The target is a sigma factor-like helix-turn-helix DNA-binding protein from Streptomyces: MADALASLPPAYREAIVESYAAGRTTRQTATALGLTHETVKSRVFHGLWQLRRILQEQGWASEAAGR

The starting binder is an antibody Fv: VH: EVKLVESGGGLVKPGGSLKLSCAASGFTFSDPFDSWVRQTADKRLEWVASIPYLVNPSYSGSVKGRFTISRDIARNILYLQMSSLRSEDTAMYYCARLDNRRLAMDHWGQGTLVTVSS VL: DVVVTQTPLSLPVSLGDQASISCRSSEVFSDDDLLTNLEWYLQKPGQSPKLLIYKASNRAPGVPDRFSGSGSGTDFTLKISRVEAEDLGVYYCFDLFSLPPKFGGGTKLEIK

A model of the two together, with the target as the first chain:
Amino acid sequence: MADALASLPPAYREAIVESYAAGRTTRQTATALGLTHETVKSRVFHGLWQLRRILQEQGWASEAAGR
Amino acid sequence: EVKLVESGGGLVKPGGSLKLSCAASGFTFSDPFDSWVRQTADKRLEWVASIPYLVNPSYSGSVKGRFTISRDIARNILYLQMSSLRSEDTAMYYCARLDNRRLAMDHWGQGTLVTVSS
Amino acid sequence: DVVVTQTPLSLPVSLGDQASISCRSSEVFSDDDLLTNLEWYLQKPGQSPKLLIYKASNRAPGVPDRFSGSGSGTDFTLKISRVEAEDLGVYYCFDLFSLPPKFGGGTKLEIK
């Protein structure tokens, strides 16, 4: 997980971490980061889409969906 | 008006190569998420490959190692380089672009036909 | 790999009928607001696919309210409350987030 997150562009990683680690909604993350809600949702989508592919290649299929 | 236009399809022998292009125009998004989707004669749709913004592309198992998706962001052109073509690669190839608000493939081209035949 | 099963394969109707199309996957699609991405497409003869529904239940711009999507988890449904001639064609469900991204096999909506 940590290696996969580190491989993402910083902006994608930040949007994911601020949403999931801090337990925020994407609207709350947008406020915290000074971004539009659309921008946060797009970054989370891009990042999580890529994370799921990376984790599948590493054999993490038995873990919960890529949070 | 937003538009995607595929080109480069044609007839090719098994083992051959072909490069498809998809020209995008009218989009105001700066962070495209682009995909190739193909449709075989039986009307089944198959995801082929996607290239998110700033991260590595991903491929279906049926094309991995043979096809390469790439993009020229400045010219707004998406490519699919196809090599080691097989008869089962015969299909109409569509490019599609994710809408950043809906996060769904809301934009499709008209398709370009690839026929792989002896 | 995920398996996506769409039923029925052919759906003959009369104009004005209600139609219902099912999409089922072998793996749970996430119900997380960020990951639920089940989409419905219509392909009319001679055209490319057109987005009808995104995130299971949201209509794309210009899609009439006689179309509705519902479902969660592994089971999703598209309903058309009153079929019109322009609704004929092949319907596909799709999840870009699945591993791999996968279309349903299609449902041909056609006149009896």
């Amino acid at each position: 997980m940590a290696d996969a997150l580190a491989s993402l562009p910083p902006a994608y990683r930040e949007a994911i971490v601020e949403s999931y680690a801090a337990g925020r909604t994407t609207r709350q993350t947008a406020t915290a980061l000074g971004l539009t809600h659309e921008t946060v949702k797009s970054r989370v989508f891009h990042g999580l889409w890529q994370l799921r592919r990376i984790l599948q290649e590493q054999g993490w299929a038995s873990e919960a969906a890529g949070r | 008006e937003v538009k995607l236009v595929e080109s480069g399809g044609g007839l090719v022998k098994p083992g051959g190569s072909l490069k498809l292009s998809c020209a995008a125009s009218g989009f105001t998004f700066s962070d495209p998420f682009d995909s190739w989707v193909r449709q075989t004669a039986d009307k089944r749709l198959e995801w082929v490959a996607s290239i998110p913004y700033l991260v590595n592309p991903s491929y279906s198992g049926s094309v991995k190692g043979r096809f390469t998706i790439s993009r020229d962001i400045a010219r707004n052109i998406l490519y699919l380089q196809m090599s080691s073509l097989r008869s089962e690669d015969t299909a109409m190839y569509y490019c599609a672009r994710l809408d950043n608000r809906r996060l769904a493939m809301d934009h499709w081209g008209q398709g370009t036909l690839v026929t792989v035949s002896s | 790999d995920v398996v996506v099963t769409q039923t029925p394969l052919s759906l003959p109707v009369s104009l004005g009928d209600q139609a219902s199309i099912s999409c089922r996957s072998s793996e749970v699609f996430s119900d997380d607001d960020l990951l639920t991405n089940l989409e419905w497409y219509l392909q009319k003869p001679g055209q490319s696919p057109k987005l009808l529904i995104y995130k299971a239940s949201n209509r794309a711009p210009g899609v009439p309210d006689r179309f509705s999507g519902s479902g969660s988890g592994t089971d999703f449904t598209l309903k058309i409350s009153r079929v019109e001639a322009e609704d004929l064609g092949v319907y596909y469900c799709f999840d870009l987030f699945s591993l791999p991204p996968k279309f349903g096999g299609g449902t041909k909506l056609e006149i009896k």

We number sequentially along each chain, marking heavy-chain residues H: and light-chain residues L:, while target residues carry no prefix. The antibody sits on a largely helical surface, where Phe45, Leu48 and Trp49 form a hydrophobic patch flanked by Lys41, Arg52 and Arg53, with Tyr12 and Tyr20 at the edges. All the structures and outcomes we discuss are computed predictions, and none comes from an experiment.

Each step mutates the best design so far, the incumbent, and is judged against it. We begin with H:Pro32 to Tyr and H:Arg101 to Ser. The proline grazes His46, and the arginine lies against Glu38. The result ranks far lower. The tyrosine finds no steady partner, the serine hardly reaches Glu38, and H:Asp31 loses its hydrogen bond to Ser42. Removing the proline may reshape CDR-H1, though this step alone cannot separate the two mutations.

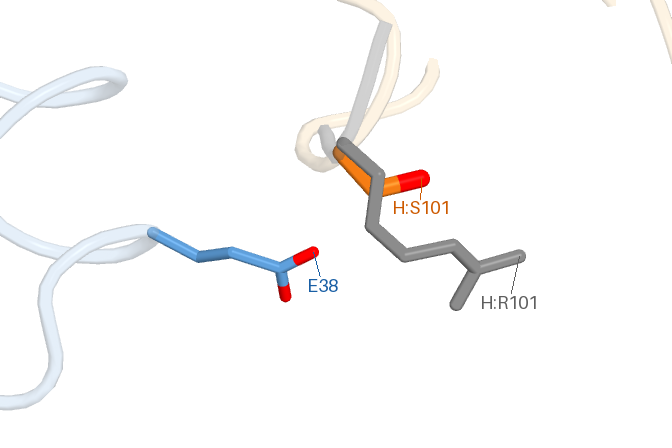
H:Arg101 to Ser beside Glu38, with the old side chain gray, the new one orange and the target blue. Dashes in these pictures mark polar contacts in a single prediction; the text follows the consensus of the predictions, so the two can differ.

Next come H:Phe33 to Trp, L:Asp32 to Ser, L:Phe97 to Tyr and L:Leu99 to His. H:Phe33 rests on Phe45, His46 and Trp49, and L:Asp32 hydrogen-bonds to Tyr20. In CDR-L3, L:Phe97 covers the hydrophobic patch and L:Leu99 meets Arg52, Arg53 and Gln56. Predicted binding is sharply reduced, and the antibody cannot be placed reliably. Extra bulk or polarity around the patch is a plausible cause.

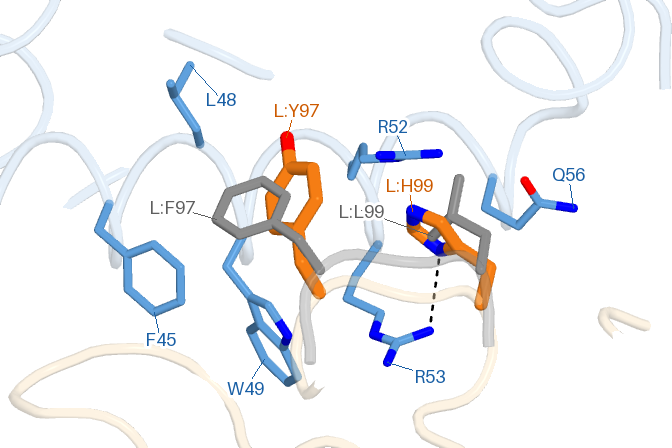
L:Phe97 to Tyr and L:Leu99 to His, with Phe45, Trp49, Arg52 and Arg53.

Step three pairs H:Arg101 to Ser, again beside Glu38, with L:Phe97 to Met over the patch. Predicted binding is essentially unchanged, so the incumbent stays. Methionine still reaches Phe45, Leu48 and Trp49, suggesting that a flexible hydrophobe can stand in for the ring. Since the serine is tolerated here, suspicion for step one shifts toward H:Tyr32.

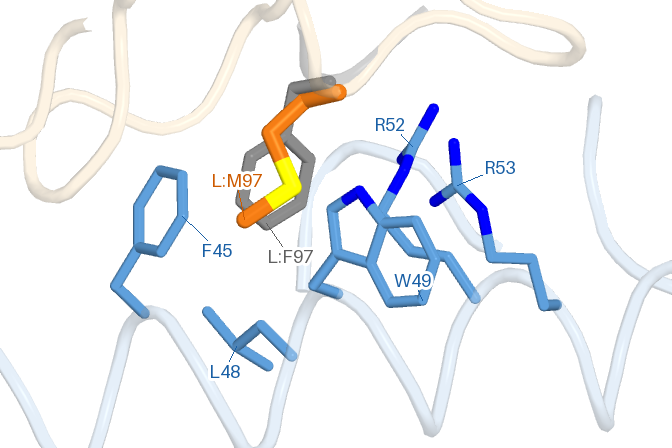
L:Phe97 to Met, with Phe45, Leu48 and Trp49.

Now take H:Phe33 to Arg, on the patch, and L:Leu34 to Val, where the CDR-L1 leucine touches Tyr20, Thr26 and Val44. This is a large predicted loss, with no trustworthy arrangement of the complex. Burying a charge among aromatic rings may be costly, and the shorter valine could contribute.

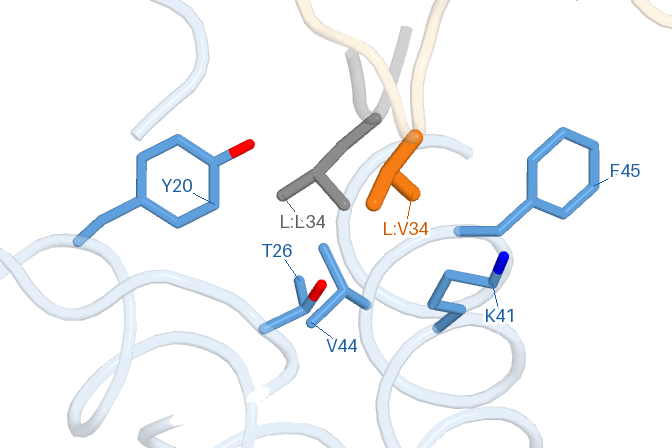
L:Leu34 to Val, with Tyr20, Thr26 and Val44.

Step five makes H:Asp31 to Ala, H:Tyr53 to Arg, H:Leu54 to Ile and H:Arg101 to Tyr. H:Asp31 bonds to Ser42, H:Tyr53 has a backbone hydrogen bond with Tyr12, H:Leu54 brushes Pro9 and Tyr12, and H:Arg101 meets Glu38. The predicted effect is strongly negative. The binding geometry becomes uncertain, and with all three heavy-chain loops altered we cannot assign blame.

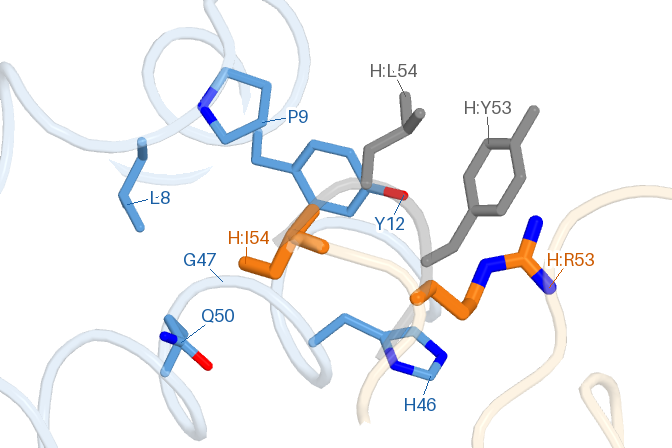
H:Tyr53 to Arg and H:Leu54 to Ile, with Pro9, Tyr12 and His46.

In CDR-H2 we then have H:Tyr53 to Gly and H:Val55 to Gly. The tyrosine has that backbone bond to Tyr12, while the valine sits against Pro9, Tyr12 and Gln50. This design ranks higher and becomes the incumbent, carrying both glycines forward. H:Gly53 makes a backbone hydrogen bond with His46, while H:Gly55 keeps only faint contact. H:Asp31 leaves Ser42 to bond with Tyr12 and, through a backbone interaction, His46. Glycine frees space and allows unusual backbone angles, so the pair probably lets the loops settle more closely.

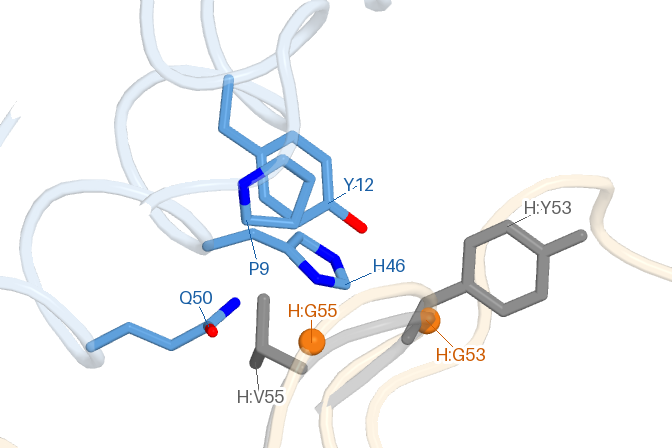
H:Tyr53 to Gly and H:Val55 to Gly, with Pro9, Tyr12, His46 and Gln50.

Step seven combines H:Phe33 to Gly, H:Gly55 to Leu, H:Asn56 to Phe and L:Leu99 to Trp. H:Phe33 lies on the patch, H:Gly55 skims Pro9 and Gln50, H:Asn56 has a backbone bond with Gln50, and L:Leu99 touches Arg53 and Gln56. The combination is predicted to be very harmful and yields no dependable complex. It may hollow out the center while crowding the edges.

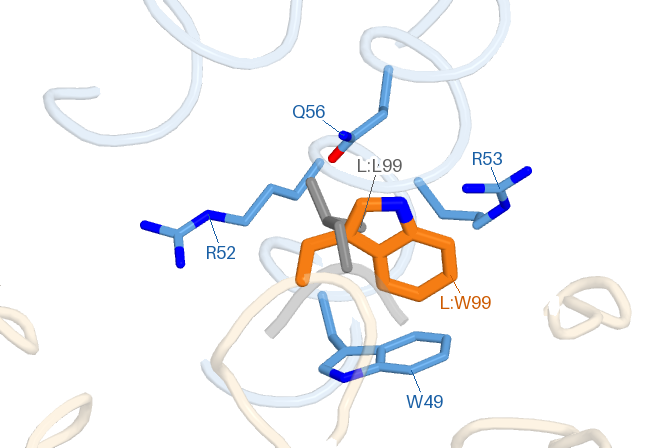
L:Leu99 to Trp, with Arg52, Arg53 and Gln56.

We turn to L:Asp33 to Glu and L:Leu34 to Ile, neither of which has a steady target contact in the incumbent. The design ranks about level and is not kept. The longer glutamate hydrogen-bonds to Thr26, and isoleucine meets Lys41, Val44 and Phe45. L:Phe29 loses Arg52, which may offset these additions.

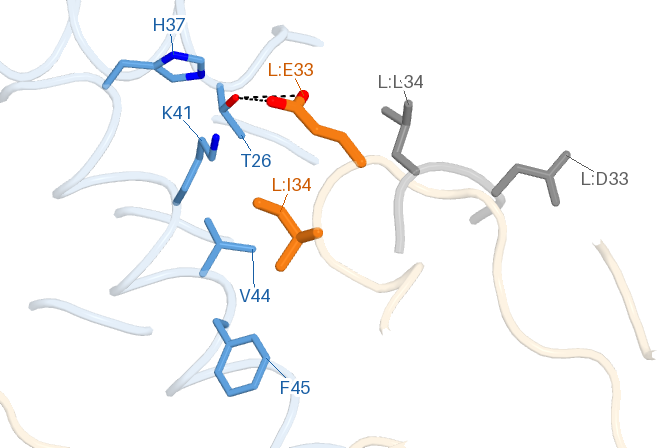
L:Asp33 to Glu and L:Leu34 to Ile near Thr26, Lys41, Val44 and Phe45, with the old binder overlaid on the new pose.

Step nine brings H:Asp31 to Glu, H:Leu54 to Ile, H:Leu103 to Trp and L:Phe97 to Pro. H:Asp31 engages Tyr12 and His46, H:Leu54 now lies against Pro9 and Tyr12, H:Leu103 spans Lys41, Ser42 and Phe45, and L:Phe97 covers the patch. Predicted binding falls steeply. Isoleucine preserves its contacts, but glutamate swaps its partners for Arg43, tryptophan loses Ser42, and proline retains only a backbone bond with Arg52. Uncovering the patch is likely part of the cost.

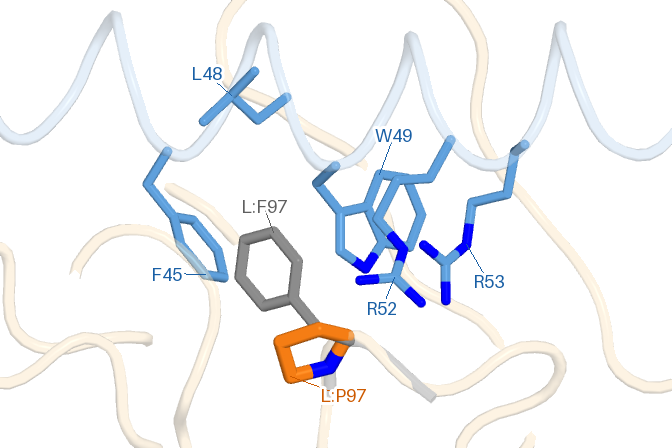
L:Phe97 to Pro, with Phe45, Leu48, Trp49 and Arg52.

Consider H:Ser50 to Ala, L:Leu96 to Gly, L:Ser98 to Ala and L:Leu99 to Ile. H:Ser50 touches Trp49, L:Leu96 rests on Phe45, L:Ser98 has a backbone bond with Arg53, and L:Leu99 meets Arg53 and Gln56. The predicted effect is negative. The alanines and isoleucine keep those contacts, but glycine gives up Phe45. H:Phe33 also loses that ring, and the backbone bonds to His46 disappear, suggesting that the leucine helps support the center.

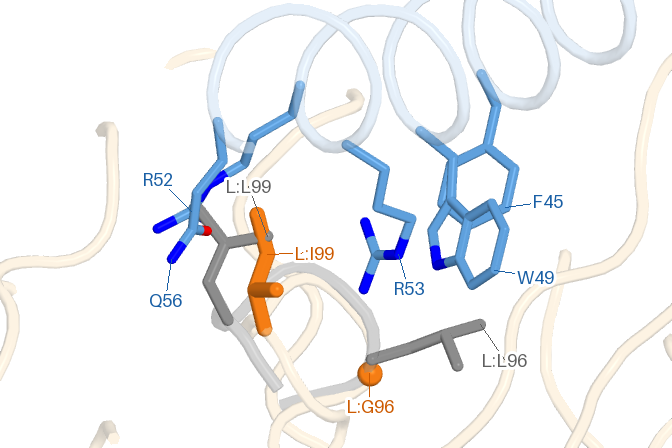
L:Leu96 to Gly and L:Leu99 to Ile, with Phe45, Trp49, Arg53 and Gln56.

Step eleven joins L:Asp33 to Glu and L:Leu34 to Ile with L:Ala56 to Val and L:Ser98 to Ala. Of the old residues, only L:Ser98 holds the target steadily, through its backbone bond with Arg53. Predicted binding is improved, and all four mutations enter the incumbent. L:Glu33 bonds to Thr26, and L:Ile34 fits against Lys41, Val44, Phe45 and Leu48. Elsewhere, L:Glu27 forms salt bridges with Arg52 and Arg67, and L:Phe29 moves onto Arg67. Comparison with step eight suggests that L:Val56, L:Ala98 or both tip the balance. Their own contacts do not explain how, since valine has no steady partner and alanine simply keeps the backbone bond.

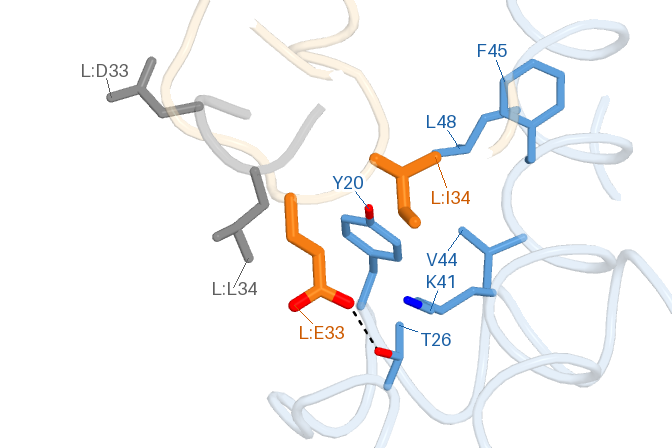
L:Asp33 to Glu and L:Leu34 to Ile near Thr26, Val44, Phe45 and Leu48, with the old binder overlaid on the new pose.

From there we try L:Val28 to Leu and L:Ile34 to Arg. The valine lightly brushes Gly66 and Arg67, and the isoleucine occupies the site around Val44. The pair is predicted to be harmful. Leucine has no steady contact, arginine lies against Tyr20 instead, and the L:Glu27 salt bridges vanish. A positive side chain probably suits this hydrophobic site beside Lys41 poorly.

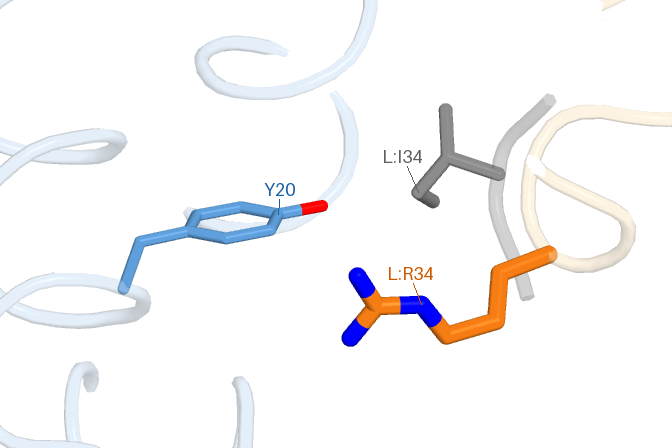
L:Ile34 to Arg near Tyr20, with the old binder overlaid on the new pose.

Step thirteen is H:Ser58 to Glu with L:Pro101 to Met. The serine touches Trp49 and Arg53, and the proline touches Arg53. The design ranks much lower. Glutamate keeps both neighbors without gaining a salt bridge, and methionine shifts to Trp49. H:Phe33 loses Phe45 and the His46 backbone bonds go, as though the larger side chains displace the heavy chain.

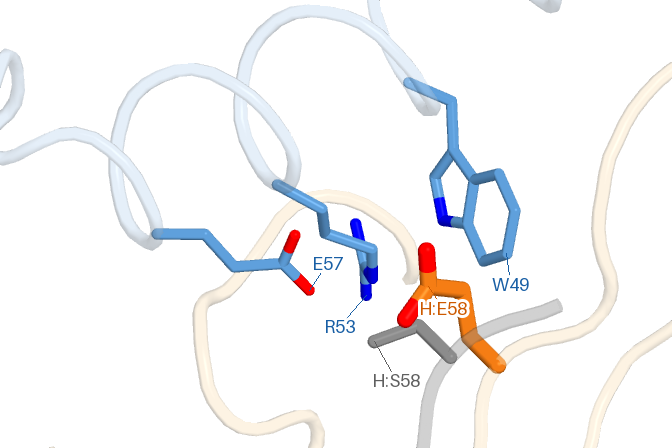
H:Ser58 to Glu, with Trp49, Arg53 and Glu57.

Then come H:Pro32 to Leu, H:Phe33 to Ser, H:Leu103 to Phe and L:Lys55 to Asn. The proline grazes His46, H:Phe33 and H:Leu103 both meet Phe45, and L:Lys55 sits near the like-charged Lys41. We get a severe predicted loss and no reliable placement. Any relief of charge repulsion seems outweighed, perhaps by the missing H:Phe33 ring.

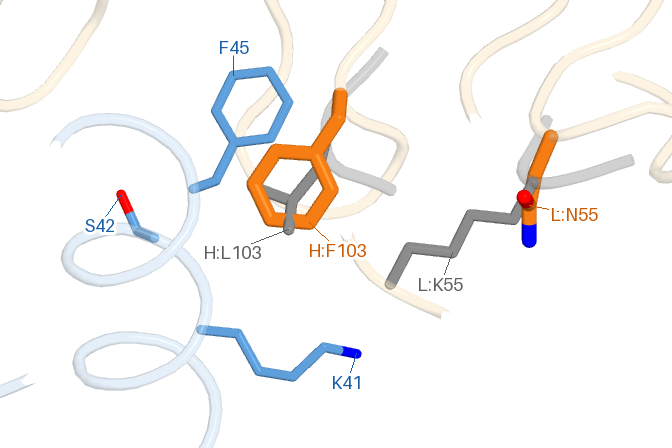
H:Leu103 to Phe and L:Lys55 to Asn, with Lys41, Ser42 and Phe45.

Step fifteen makes H:Arg101 to Ser, L:Phe29 to Val, L:Asn37 to Ser and L:Phe97 to Met. H:Arg101 now has a salt bridge with Glu38, L:Phe29 touches Arg67, L:Asn37 just reaches Phe45, and L:Phe97 covers the patch. The set is predicted to be roughly harmless, and the incumbent stands. H:Ser101 hydrogen-bonds to Glu38, methionine holds Phe45 and Trp49, and the other two have no steady partners. Several Arg67 contacts disappear, so they may be dispensable.

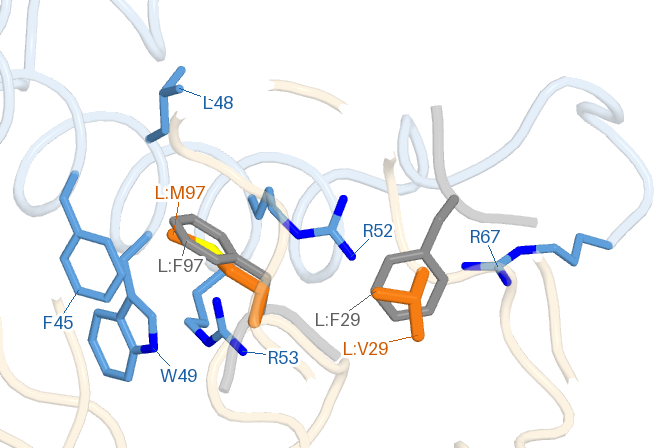
L:Phe29 to Val and L:Phe97 to Met, with Phe45, Trp49 and Arg67.

Next are H:Gly53 to Asp, H:Ser58 to Met, L:Ala98 to Ser and L:Pro101 to Glu. The glycine has its backbone bond with His46, the other three all contact Arg53, and H:Ser58 also touches Trp49. Predicted binding is greatly reduced. Methionine and serine keep their contacts, and L:Glu101 gains a salt bridge with Arg53 and a hydrogen bond with Trp49. But H:Asp53 loses the His46 bond and H:Asp31 returns to Ser42, apparently undoing the fit from step six.

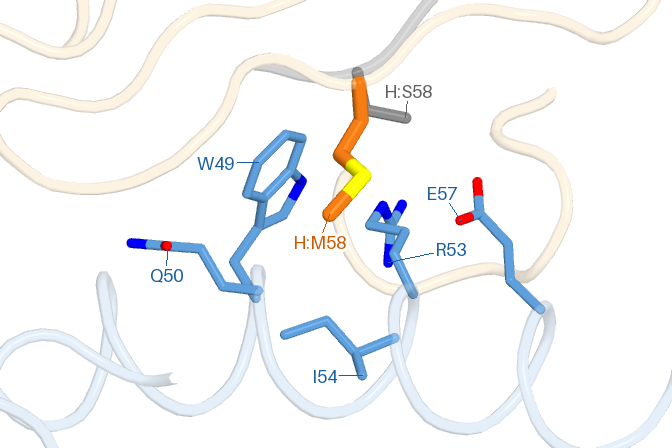
H:Ser58 to Met, with Trp49, Gln50 and Arg53.

In CDR-L3 we try L:Asp95 to Leu, at a salt bridge with Arg67, and L:Pro100 to Tyr, at a faint contact with Arg53. The result ranks lower. Tyrosine gains a hydrogen bond to Gln56, but leucine has no steady partner and CDR-L1 loses contacts with Arg67. Given step fifteen, losing the acid or the proline's rigidity may matter more than those CDR-L1 contacts.

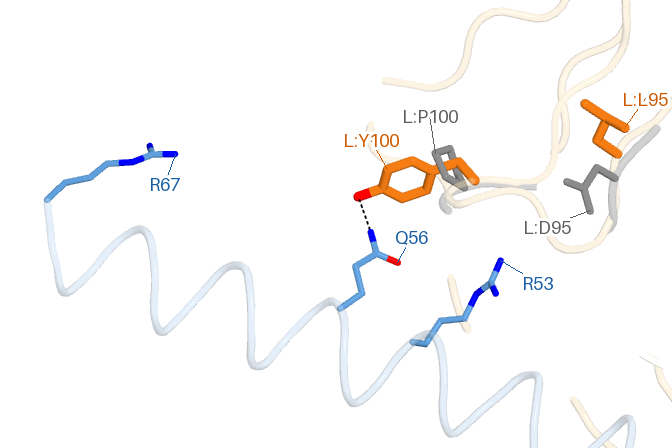
L:Asp95 to Leu and L:Pro100 to Tyr, with Arg53, Gln56 and Arg67.

Step eighteen combines H:Asp31 to Asn, H:Leu103 to Arg, L:Leu96 to Tyr and L:Ala98 to Pro. The aspartate holds Tyr12 and His46, both leucines meet Phase-neighboring faces of Phe45, and the alanine has its backbone bond with Arg53. The predicted effect is heavily negative. Proline keeps that bond, but asparagine loses its partners, arginine retains only Phe45, and tyrosine leaves Phe45 for Trp49. Disturbed packing around Phe45 and a new positive charge near Lys41 are plausible causes.

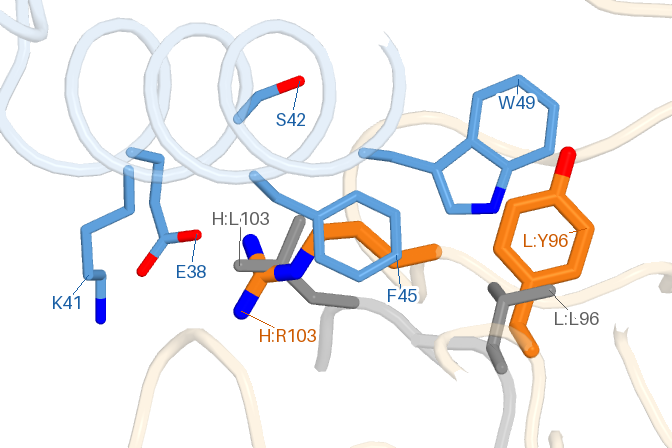
H:Leu103 to Arg and L:Leu96 to Tyr, with Lys41, Phe45 and Trp49.

The best design overall comes from step eleven and ranks far higher than the start, with a confidently predicted interface. It carries H:Gly53, H:Gly55, L:Glu33, L:Ile34, L:Val56 and L:Ala98: VH: EVKLVESGGGLVKPGGSLKLSCAASGFTFSDPFDSWVRQTADKRLEWVASIPGLGNPSYSGSVKGRFTISRDIARNILYLQMSSLRSEDTAMYYCARLDNRRLAMDHWGQGTLVTVSS VL: DVVVTQTPLSLPVSLGDQASISCRSSEVFSDDEILTNLEWYLQKPGQSPKLLIYKVSNRAPGVPDRFSGSGSGTDFTLKISRVEAEDLGVYYCFDLFALPPKFGGGTKLEIK

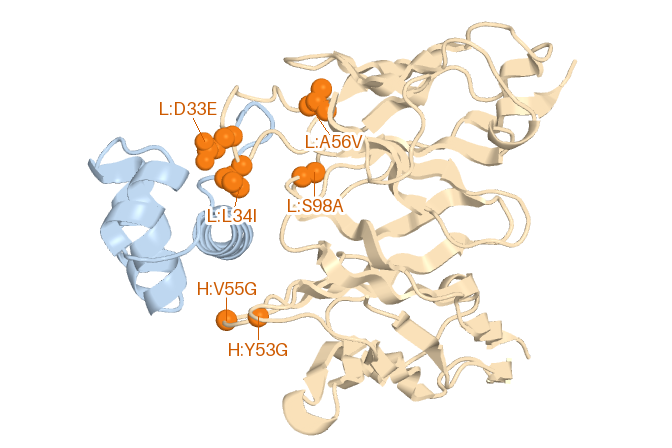
The whole final complex, with the target pale blue, the binder pale orange and the side chains that differ from the start as orange spheres.

So what does this target want? The predictions favor hydrophobic cover for Phase45, Leu48 and Trp49, supplied by H:Phe33, H:Leu103, L:Ile34, L:Leu96 and L:Phe97, with methionine tolerated at the last. Every design replacing H:Phe33 loses its reliable placement, although that mutation never comes alone.

Around this core, they favor glycines at H:53 and H:55, H:Asp31 reaching Tyr12 and His46, and L:Glu33 reaching Thr26. Near Arg52, Arg53 and Arg67, they favor CDR-L3 backbone bonds and the acidic L:Glu27 and L:Asp95, while H:101 accepts arginine or serine beside Glu38. They count against putting arginine into the hydrophobic core, stripping its side chains away, or enlarging H:Ser58 and L:Pro101 together. Most of these mutations come in groups, so the evidence is firmer for the overall pattern than for any single residue.